A surface made of strands and short loops poses a mixed chemical problem: a binder must satisfy polar backbone groups, cover nonpolar side chains and accommodate nearby charges of both signs. Here that surface belongs to the phosphocarrier protein HPr from Psittacicella, and the binder is a nanobody with three variable loops, CDR1 to CDR3.

Target sequence: MTVSKDLIITAPHGIHMRPATAFAKAAKEFESKVTITAAGETVSAKSPVKIISLNLAKDTAITLTCDGADEEKALETLSALINTLE

Starting nanobody: QVQLQESGGGLVQAGGSLRLSCAASGRTFSTYIMGWFRQAPGKEREFVAAVTRSGDGAYYADSVKGRFTISRDNAKNTVFLQMNSLKPEDTAVYYCAGMRRLLKVNKEENYDYWGKGTQVTVSS

Predicted structure:
């Protein structure tokens, strides 16, 4: 079973190294598999390198997907987090 | 395929409000990111606002942030633009547009479907 949420990146400088590392660290606290989809690519959100490979600039639409025992809590926490990072 | 039809345009005094609607025909409206663009005479078409497929997220151009609100009703296949505190510089033809892919929402070349536009004129 999986849960997903659509978001638009509002971080002024997008999701570069610092926010990608912070987000991946937060995602690792959950048992669920966490992925980000943009422009037809889906990557693990538990890897800063993979997140950076998506080139998530400001204004980019994404889907955040969580799949696991704590999937709903992961989605709620991580979707609230992603646009607060700089 | 989707077809888009804007309505609600007209003449309004500066400081006034107007609500634009965009009716979508066809199936799968809920699978598109929806946006509004506008084009004033002699200028390039510019991004105004976009809303996620579910309607939970919205994004605005700096020039309209705080004054305009985009929303959608997926049960009625309709997207809206509530325009408050209108200024003469908001005068333009407003276009509704739909984007199927998860791309930058403020780039007109990323949008696959476009309405015919509705005129908004703000008098001083």
């Amino acid at each position: 079973m999986t849960v997903s949420k659509d978001l638009i990146i509002t971080a002024p400088h997008g999701i570069h190294m610092r926010p990608a590392t912070a987000f991946a660290k937060a995602a690792k606290e959950f048992e669920s598999k966490v992925t980000i989809t943009a422009a037809g690519e889906t990557v693990s959100a538990k890897s800063p390198v993979k997140i950076i490979s998506l080139n998530l600039a400001k204004d980019t639409a994404i889907t955040l997907t969580c799949d696991g025992a704590d999937e709903e809590k992961a989605l709620e926490t991580l979707s609230a987090l992603i646009n607060t990072l700089e | 395929q989707v077809q888009l039809q804007e309505s609600g345009g007209g003449l309004v005094q500066a400081g006034g409000s107007l609500r634009l609607s965009c009716a979508a025909s066809g199936r799968t409206f809920s699978t598109y990111i929806m946006g509004w663009f506008r084009q004033a005479p002699g200028k390039e078409r510019e991004f105004v606002a976009a809303v996620t497929r579910s309607g939970d997220g919205a994004y605005y151009a700096d020039s309209v942030k705080g004054r305009f609100t985009i929303s959608r009703d997926n049960a009625k296949n309709t997207v809206f633009l509530q325009m408050n505190s209108l200024k003469p510089e908001d005068t333009a033809v407003y276009y509704c547009a739909g984007m199927r892919r998860l791309l930058k929402v403020n780039k007109e070349e990323n949008y696959d479907y476009w309405g015919k536009g509705t005129q908004v004129t703000v008098s001083s």

All structures and shifts in binding described here are computed, and none has been checked by experiment. Residues are numbered sequentially along each chain, without an antibody numbering scheme. Every substitution is in the nanobody, and each variant is compared with the running best, initially the starting design.

## Variant 1: V105A

What happens when V105A shortens a nonpolar side chain in CDR3?

Result: Predicted binding is much weaker. The valine rests against target I8 while its backbone hydrogen-bonds to that of target D59. With alanine, no reliable bound arrangement emerges. Alanine keeps the same backbone groups, so lost nonpolar contact is the likelier cause.

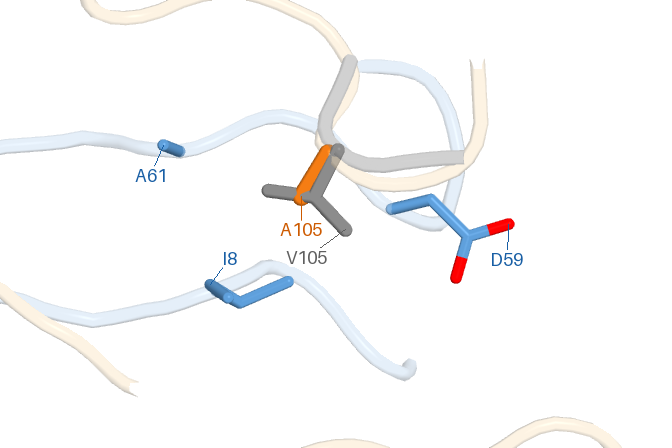
V105A is shown near target I8, D59 and A61, with the old side chain gray, the new one orange and target residues blue. Dashes in these pictures mark polar contacts in a single prediction; the text goes by what most predictions agree on, which may be fewer bonds.

## Variant 2: I33S

How does the small, polar replacement I33S fare in CDR1?

Result: It is expected to hurt. Both isoleucine and serine only graze target A61, so the contacts do not explain the loss.

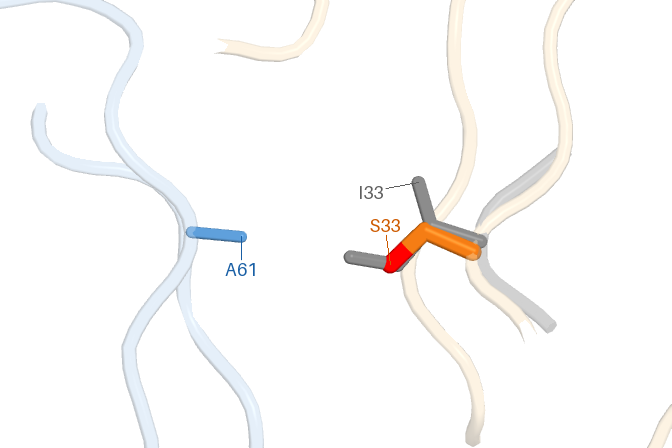
I33S is shown with target A61.

## Variant 3: K104N

What follows when K104N puts a neutral amide in CDR3?

Result: The variant has far weaker predicted binding. Lysine lies against target D59, whereas the asparagine variant cannot be placed with confidence. Lysine's length or its positive charge near that acid may matter.

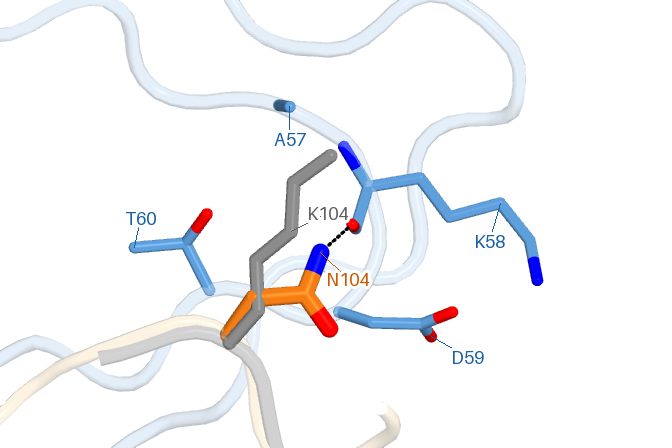
K104N appears with target A57, K58, D59 and T60.

## Variant 4: K104P

What does K104P do at the same position?

Result: This is also expected to hurt greatly. The lysine contact with target D59 gives way to an uncertain complex. Proline lacks lysine's reach and charge, and may also distort a stretch whose neighbors form backbone bonds with the target.

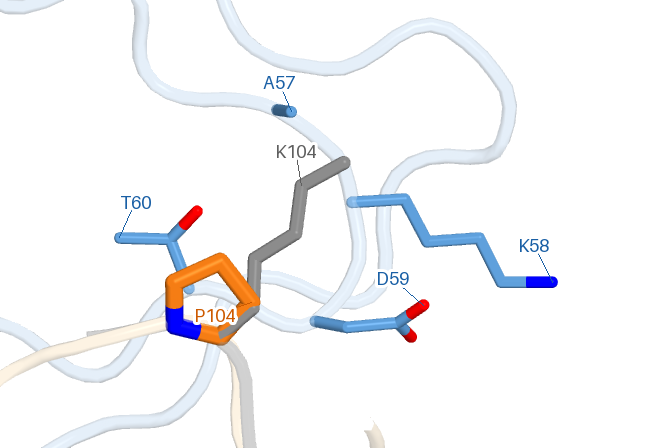
K104P appears with target A57, K58, D59 and T60.

## Variant 5: R53L

In CDR2, what is the effect of trading charge for a hydrocarbon through R53L?

Result: Predicted binding weakens sharply. Arginine forms a salt bridge with target D6 and a hydrogen bond to target T63. Leucine can supply neither, which probably explains why no dependable binding geometry is found.

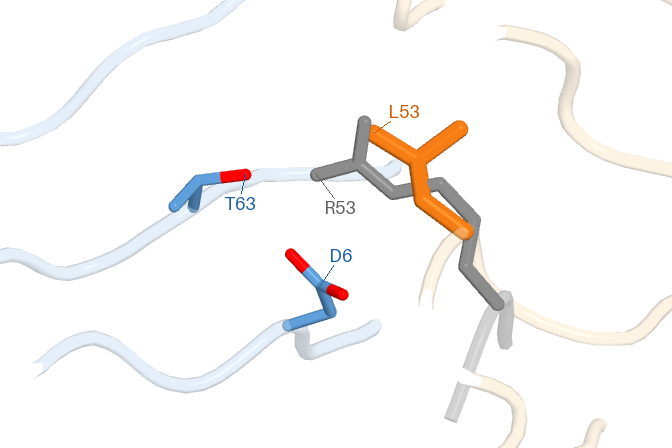
R53L is drawn beside target D6 and T63.

## Variant 6: L102P

How does CDR3 respond to L102P?

Result: A large loss of binding is predicted. Leucine nestles against target T37, A38, A61 and I62, and shares a backbone hydrogen bond with target A39. The proline variant has no convincing placement, plausibly because the ring reaches less far and has no backbone NH to donate.

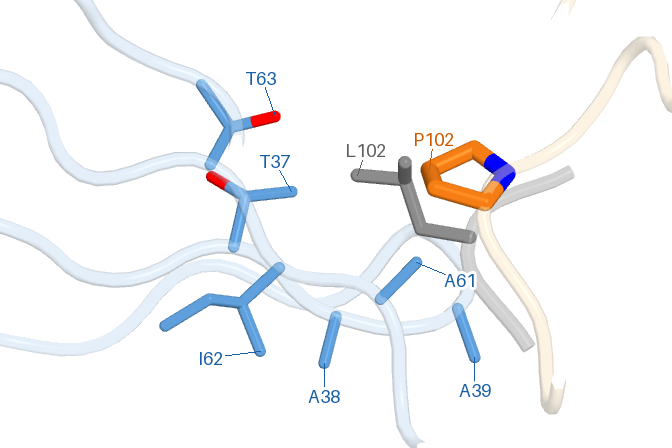
L102P is shown among target T37, A38, A39, A61, I62 and T63.

## Variant 7: Y59R

What comes of Y59R, which exchanges an aromatic ring for a positive charge in CDR2?

Result: The substitution is expected to help, and this variant becomes the running best. Tyrosine contacts target I8, T10 and D59, hydrogen-bonding to the last. Arginine keeps the I8 contact and forms a salt bridge with target D59. That pairing apparently outweighs the like charge of nearby target K58.

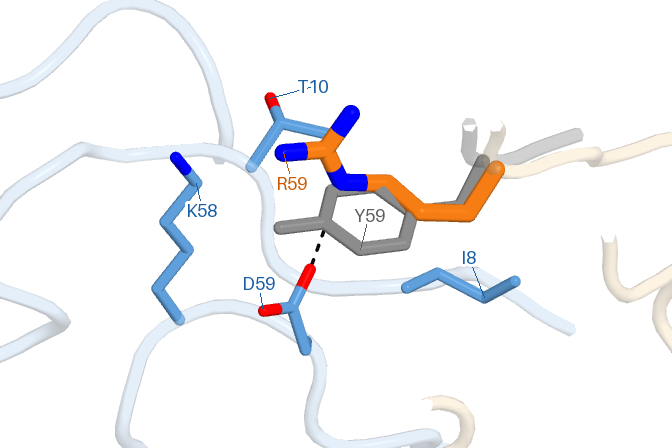
Y59R is shown with target I8, T10, K58 and D59.

## Variant 8: T52N

With Y59R in place, what does T52N do in CDR2?

Result: Predicted binding is stronger, so the running best now carries both substitutions. Threonine lies against target D6, L7 and I8. Asparagine retains the I8 contact and hydrogen-bonds to the backbone of target D6, while nanobody D56 gains a salt bridge with target K5. Either new interaction could contribute.

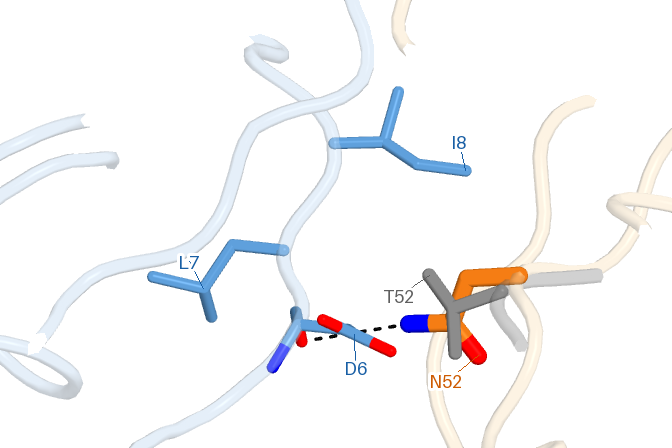
T52N is drawn alongside target D6, L7 and I8.

## Variant 9: N52S

How does a smaller polar residue, introduced by N52S, compare?

Result: It is expected to hurt badly. Serine keeps the bond to the target D6 backbone and the contact with target I8, and some new packing appears, but nanobody D56 loses its salt bridge with target K5. That bridge is also absent with threonine, suggesting that asparagine helps position the loop to form it.

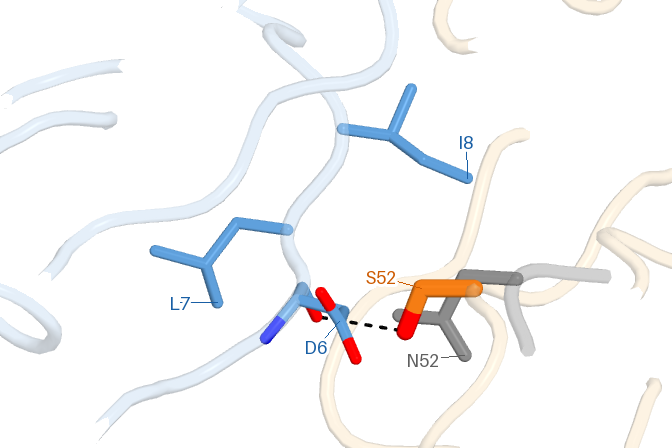
N52S is drawn alongside target D6, L7 and I8.

## Variant 10: L102F

What happens when L102F brings an aromatic ring into CDR3?

Result: Predicted binding is far weaker. In the running best, leucine fits against target T37, A61 and I62 and keeps its backbone bond to target A39. Phenylalanine yields no trustworthy complex. Taken with the proline variant, this suggests that the site needs leucine's shape as well as its nonpolar character.

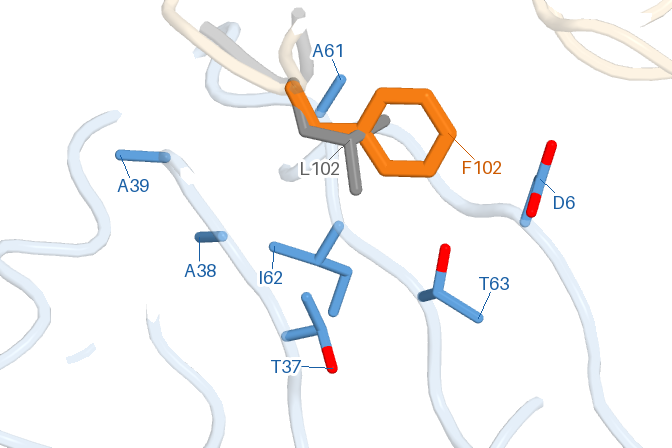
L102F is shown among target D6, T37, A38, A39, A61, I62 and T63.

## Variant 11: N106F

Further along CDR3, how does N106F fare?

Result: The expected harm to binding is large. Asparagine touches and hydrogen-bonds to target D59, while the phenylalanine variant's position on the target is unresolved. A bulky ring without a hydrogen-bonding group seems a poor partner for this acidic residue.

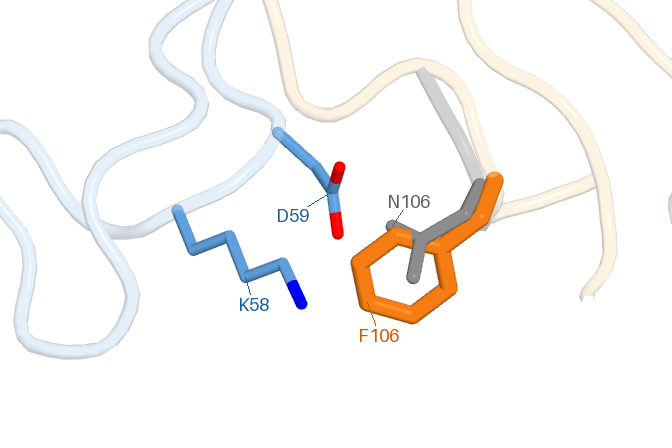
N106F appears next to target K58 and D59.

## Variant 12: D56H

What is the effect of replacing a CDR2 acid through D56H?

Result: Predicted binding becomes much weaker. Aspartate pairs with target K5, but histidine makes no lasting contact with the target. Nanobody R53 gains packing against target D6, which apparently cannot make up for the lost charge pair.

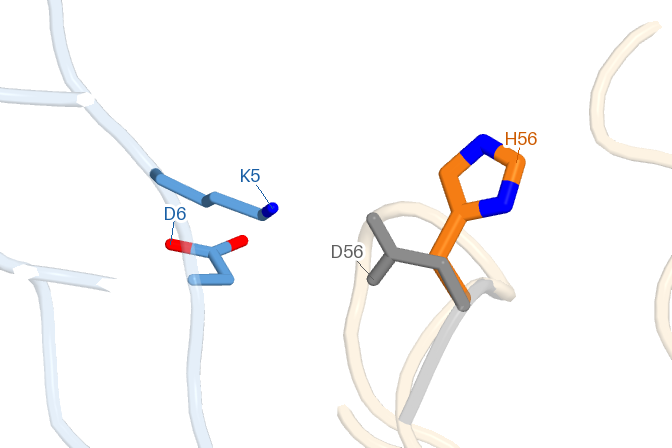
D56H appears next to target K5 and D6.

## Variant 13: L103W

What follows from enlarging a CDR3 side chain with L103W?

Result: This is expected to hurt severely. Like leucine, tryptophan touches target A39 and shares a backbone hydrogen bond with target A61. Nanobody N52 and L102 even gain contact with target D6 and A38, respectively. The contacts leave this loss unexplained.

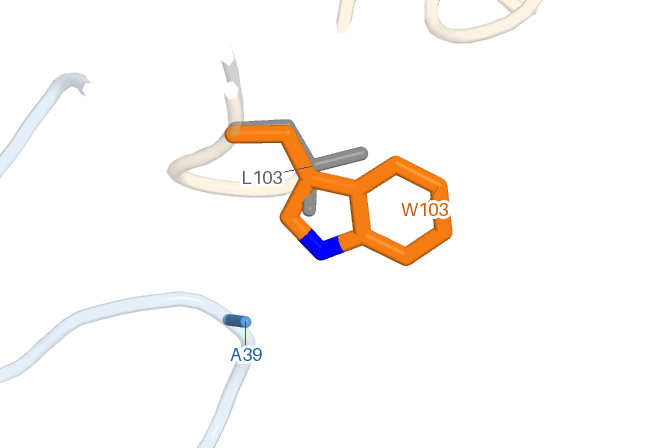
L103W is shown with target A39.

## Variant 14: K104N

How does K104N fare now that Y59R and T52N are present?

Result: Predicted binding is weaker, though by less than before. Lysine here lies against target A57 and D59. Asparagine keeps the D59 contact and hydrogen-bonds to the backbone of target K58, but no longer touches A57. The new bond seems not to replace lysine's reach or charge.

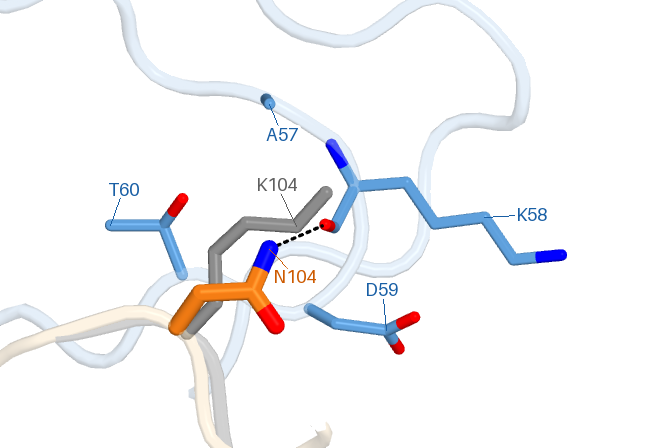
K104N is drawn with target A57, K58, D59 and T60.

## Variant 15: V105A

What does V105A do in this same background?

Result: Once again it is expected to hurt greatly. Valine still covers target I8 and bonds to the backbone of target D59, and the alanine variant again has no reliable placement. The branched side chain appears to be needed in both backgrounds.

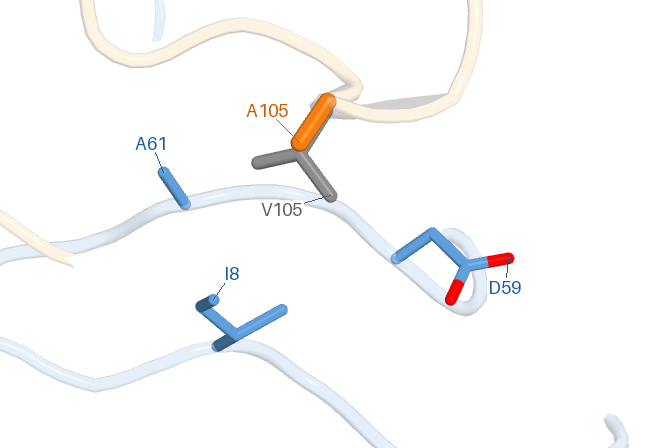
V105A is laid onto the earlier design's pose, with target I8, D59 and A61.

## Variant 16: A58Y

How does added bulk from A58Y affect CDR2?

Result: Predicted binding is essentially unchanged, and the running best stays as it is. Alanine and tyrosine both just brush target I8, so the ring probably sits outside the main interface.

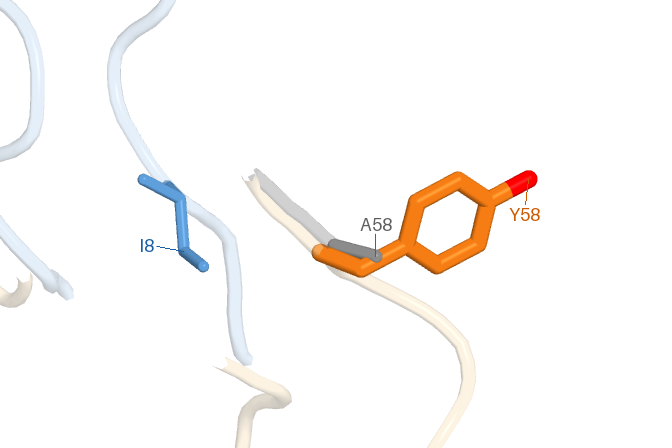
A58Y is shown with target I8.

## Variant 17: N106H

What happens when N106H places a polar ring in CDR3?

Result: A steep drop in binding is predicted. Histidine still touches target D59 but lacks asparagine's hydrogen bond to it, and nanobody K104 loses its own contact with that acid. Together with N106F, this points to a need for a compact, precisely placed amide.

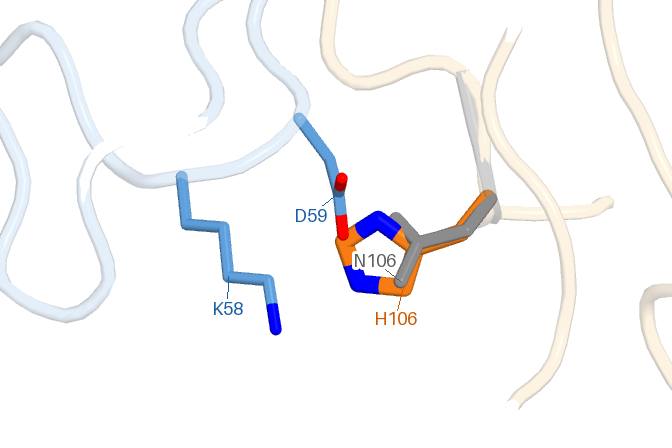
N106H is drawn beside target K58 and D59.

## Variant 18: R59H

How does R59H compare with the running best?

Result: Predicted binding is much weaker. In the running best, arginine rests on target I8 and T10 and forms its salt bridge with target D59. The histidine variant cannot be confidently positioned. Shorter than arginine or tyrosine, and mostly neutral, histidine may be unable to engage the acid as they do.

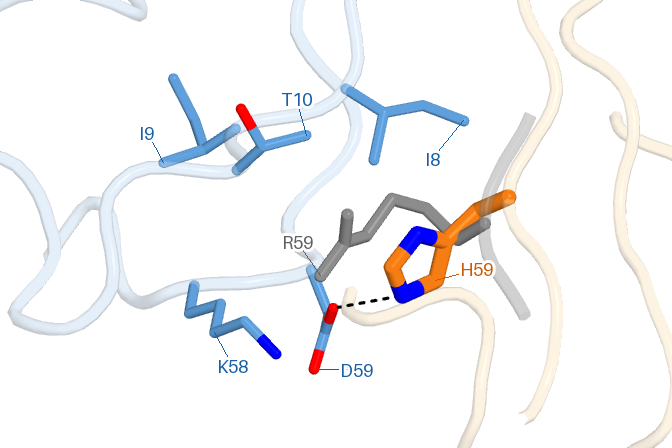
R59H is shown with target I8, I9, T10, K58 and D59.

## What the predictions favor

The best design overall is variant 8, carrying Y59R and T52N. Its predicted binding is far stronger than that of the starting design, and its interface is modelled with confidence.

Final nanobody: QVQLQESGGGLVQAGGSLRLSCAASGRTFSTYIMGWFRQAPGKEREFVAAVNRSGDGARYADSVKGRFTISRDNAKNTVFLQMNSLKPEDTAVYYCAGMRRLLKVNKEENYDYWGKGTQVTVSS

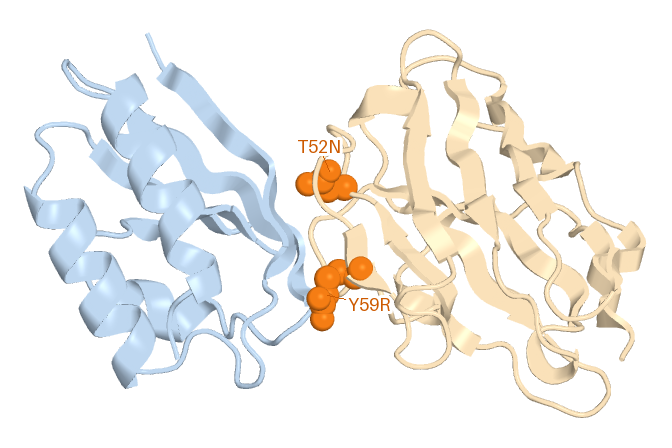
The whole final complex shows the target in pale blue and the binder in pale orange, with side chains that differ from the start as orange spheres.

In CDR2, the predictions favor complementary charges: nanobody R53 opposite target D6, nanobody D56 opposite target K5, and nanobody R59 opposite target D59. At binder position 52 they prefer asparagine, which bonds to the target backbone and may support the K5 pairing.

In CDR3, they favor backbone hydrogen bonds from nanobody L102, L103 and V105 to target A39, A61 and D59, respectively, backed by branched aliphatic side chains. Target D59 is a hub that also suits the long, positive nanobody K104 and the small amide of nanobody N106.

Binder position 58 tolerates added bulk, whereas I33 is better kept despite its marginal contact. The predictions argue against proline at binder positions 102 and 104, aromatic rings at 102, 103 and 106, shrinking 52 or 105, and removing the charges that face target K5, D6 and D59.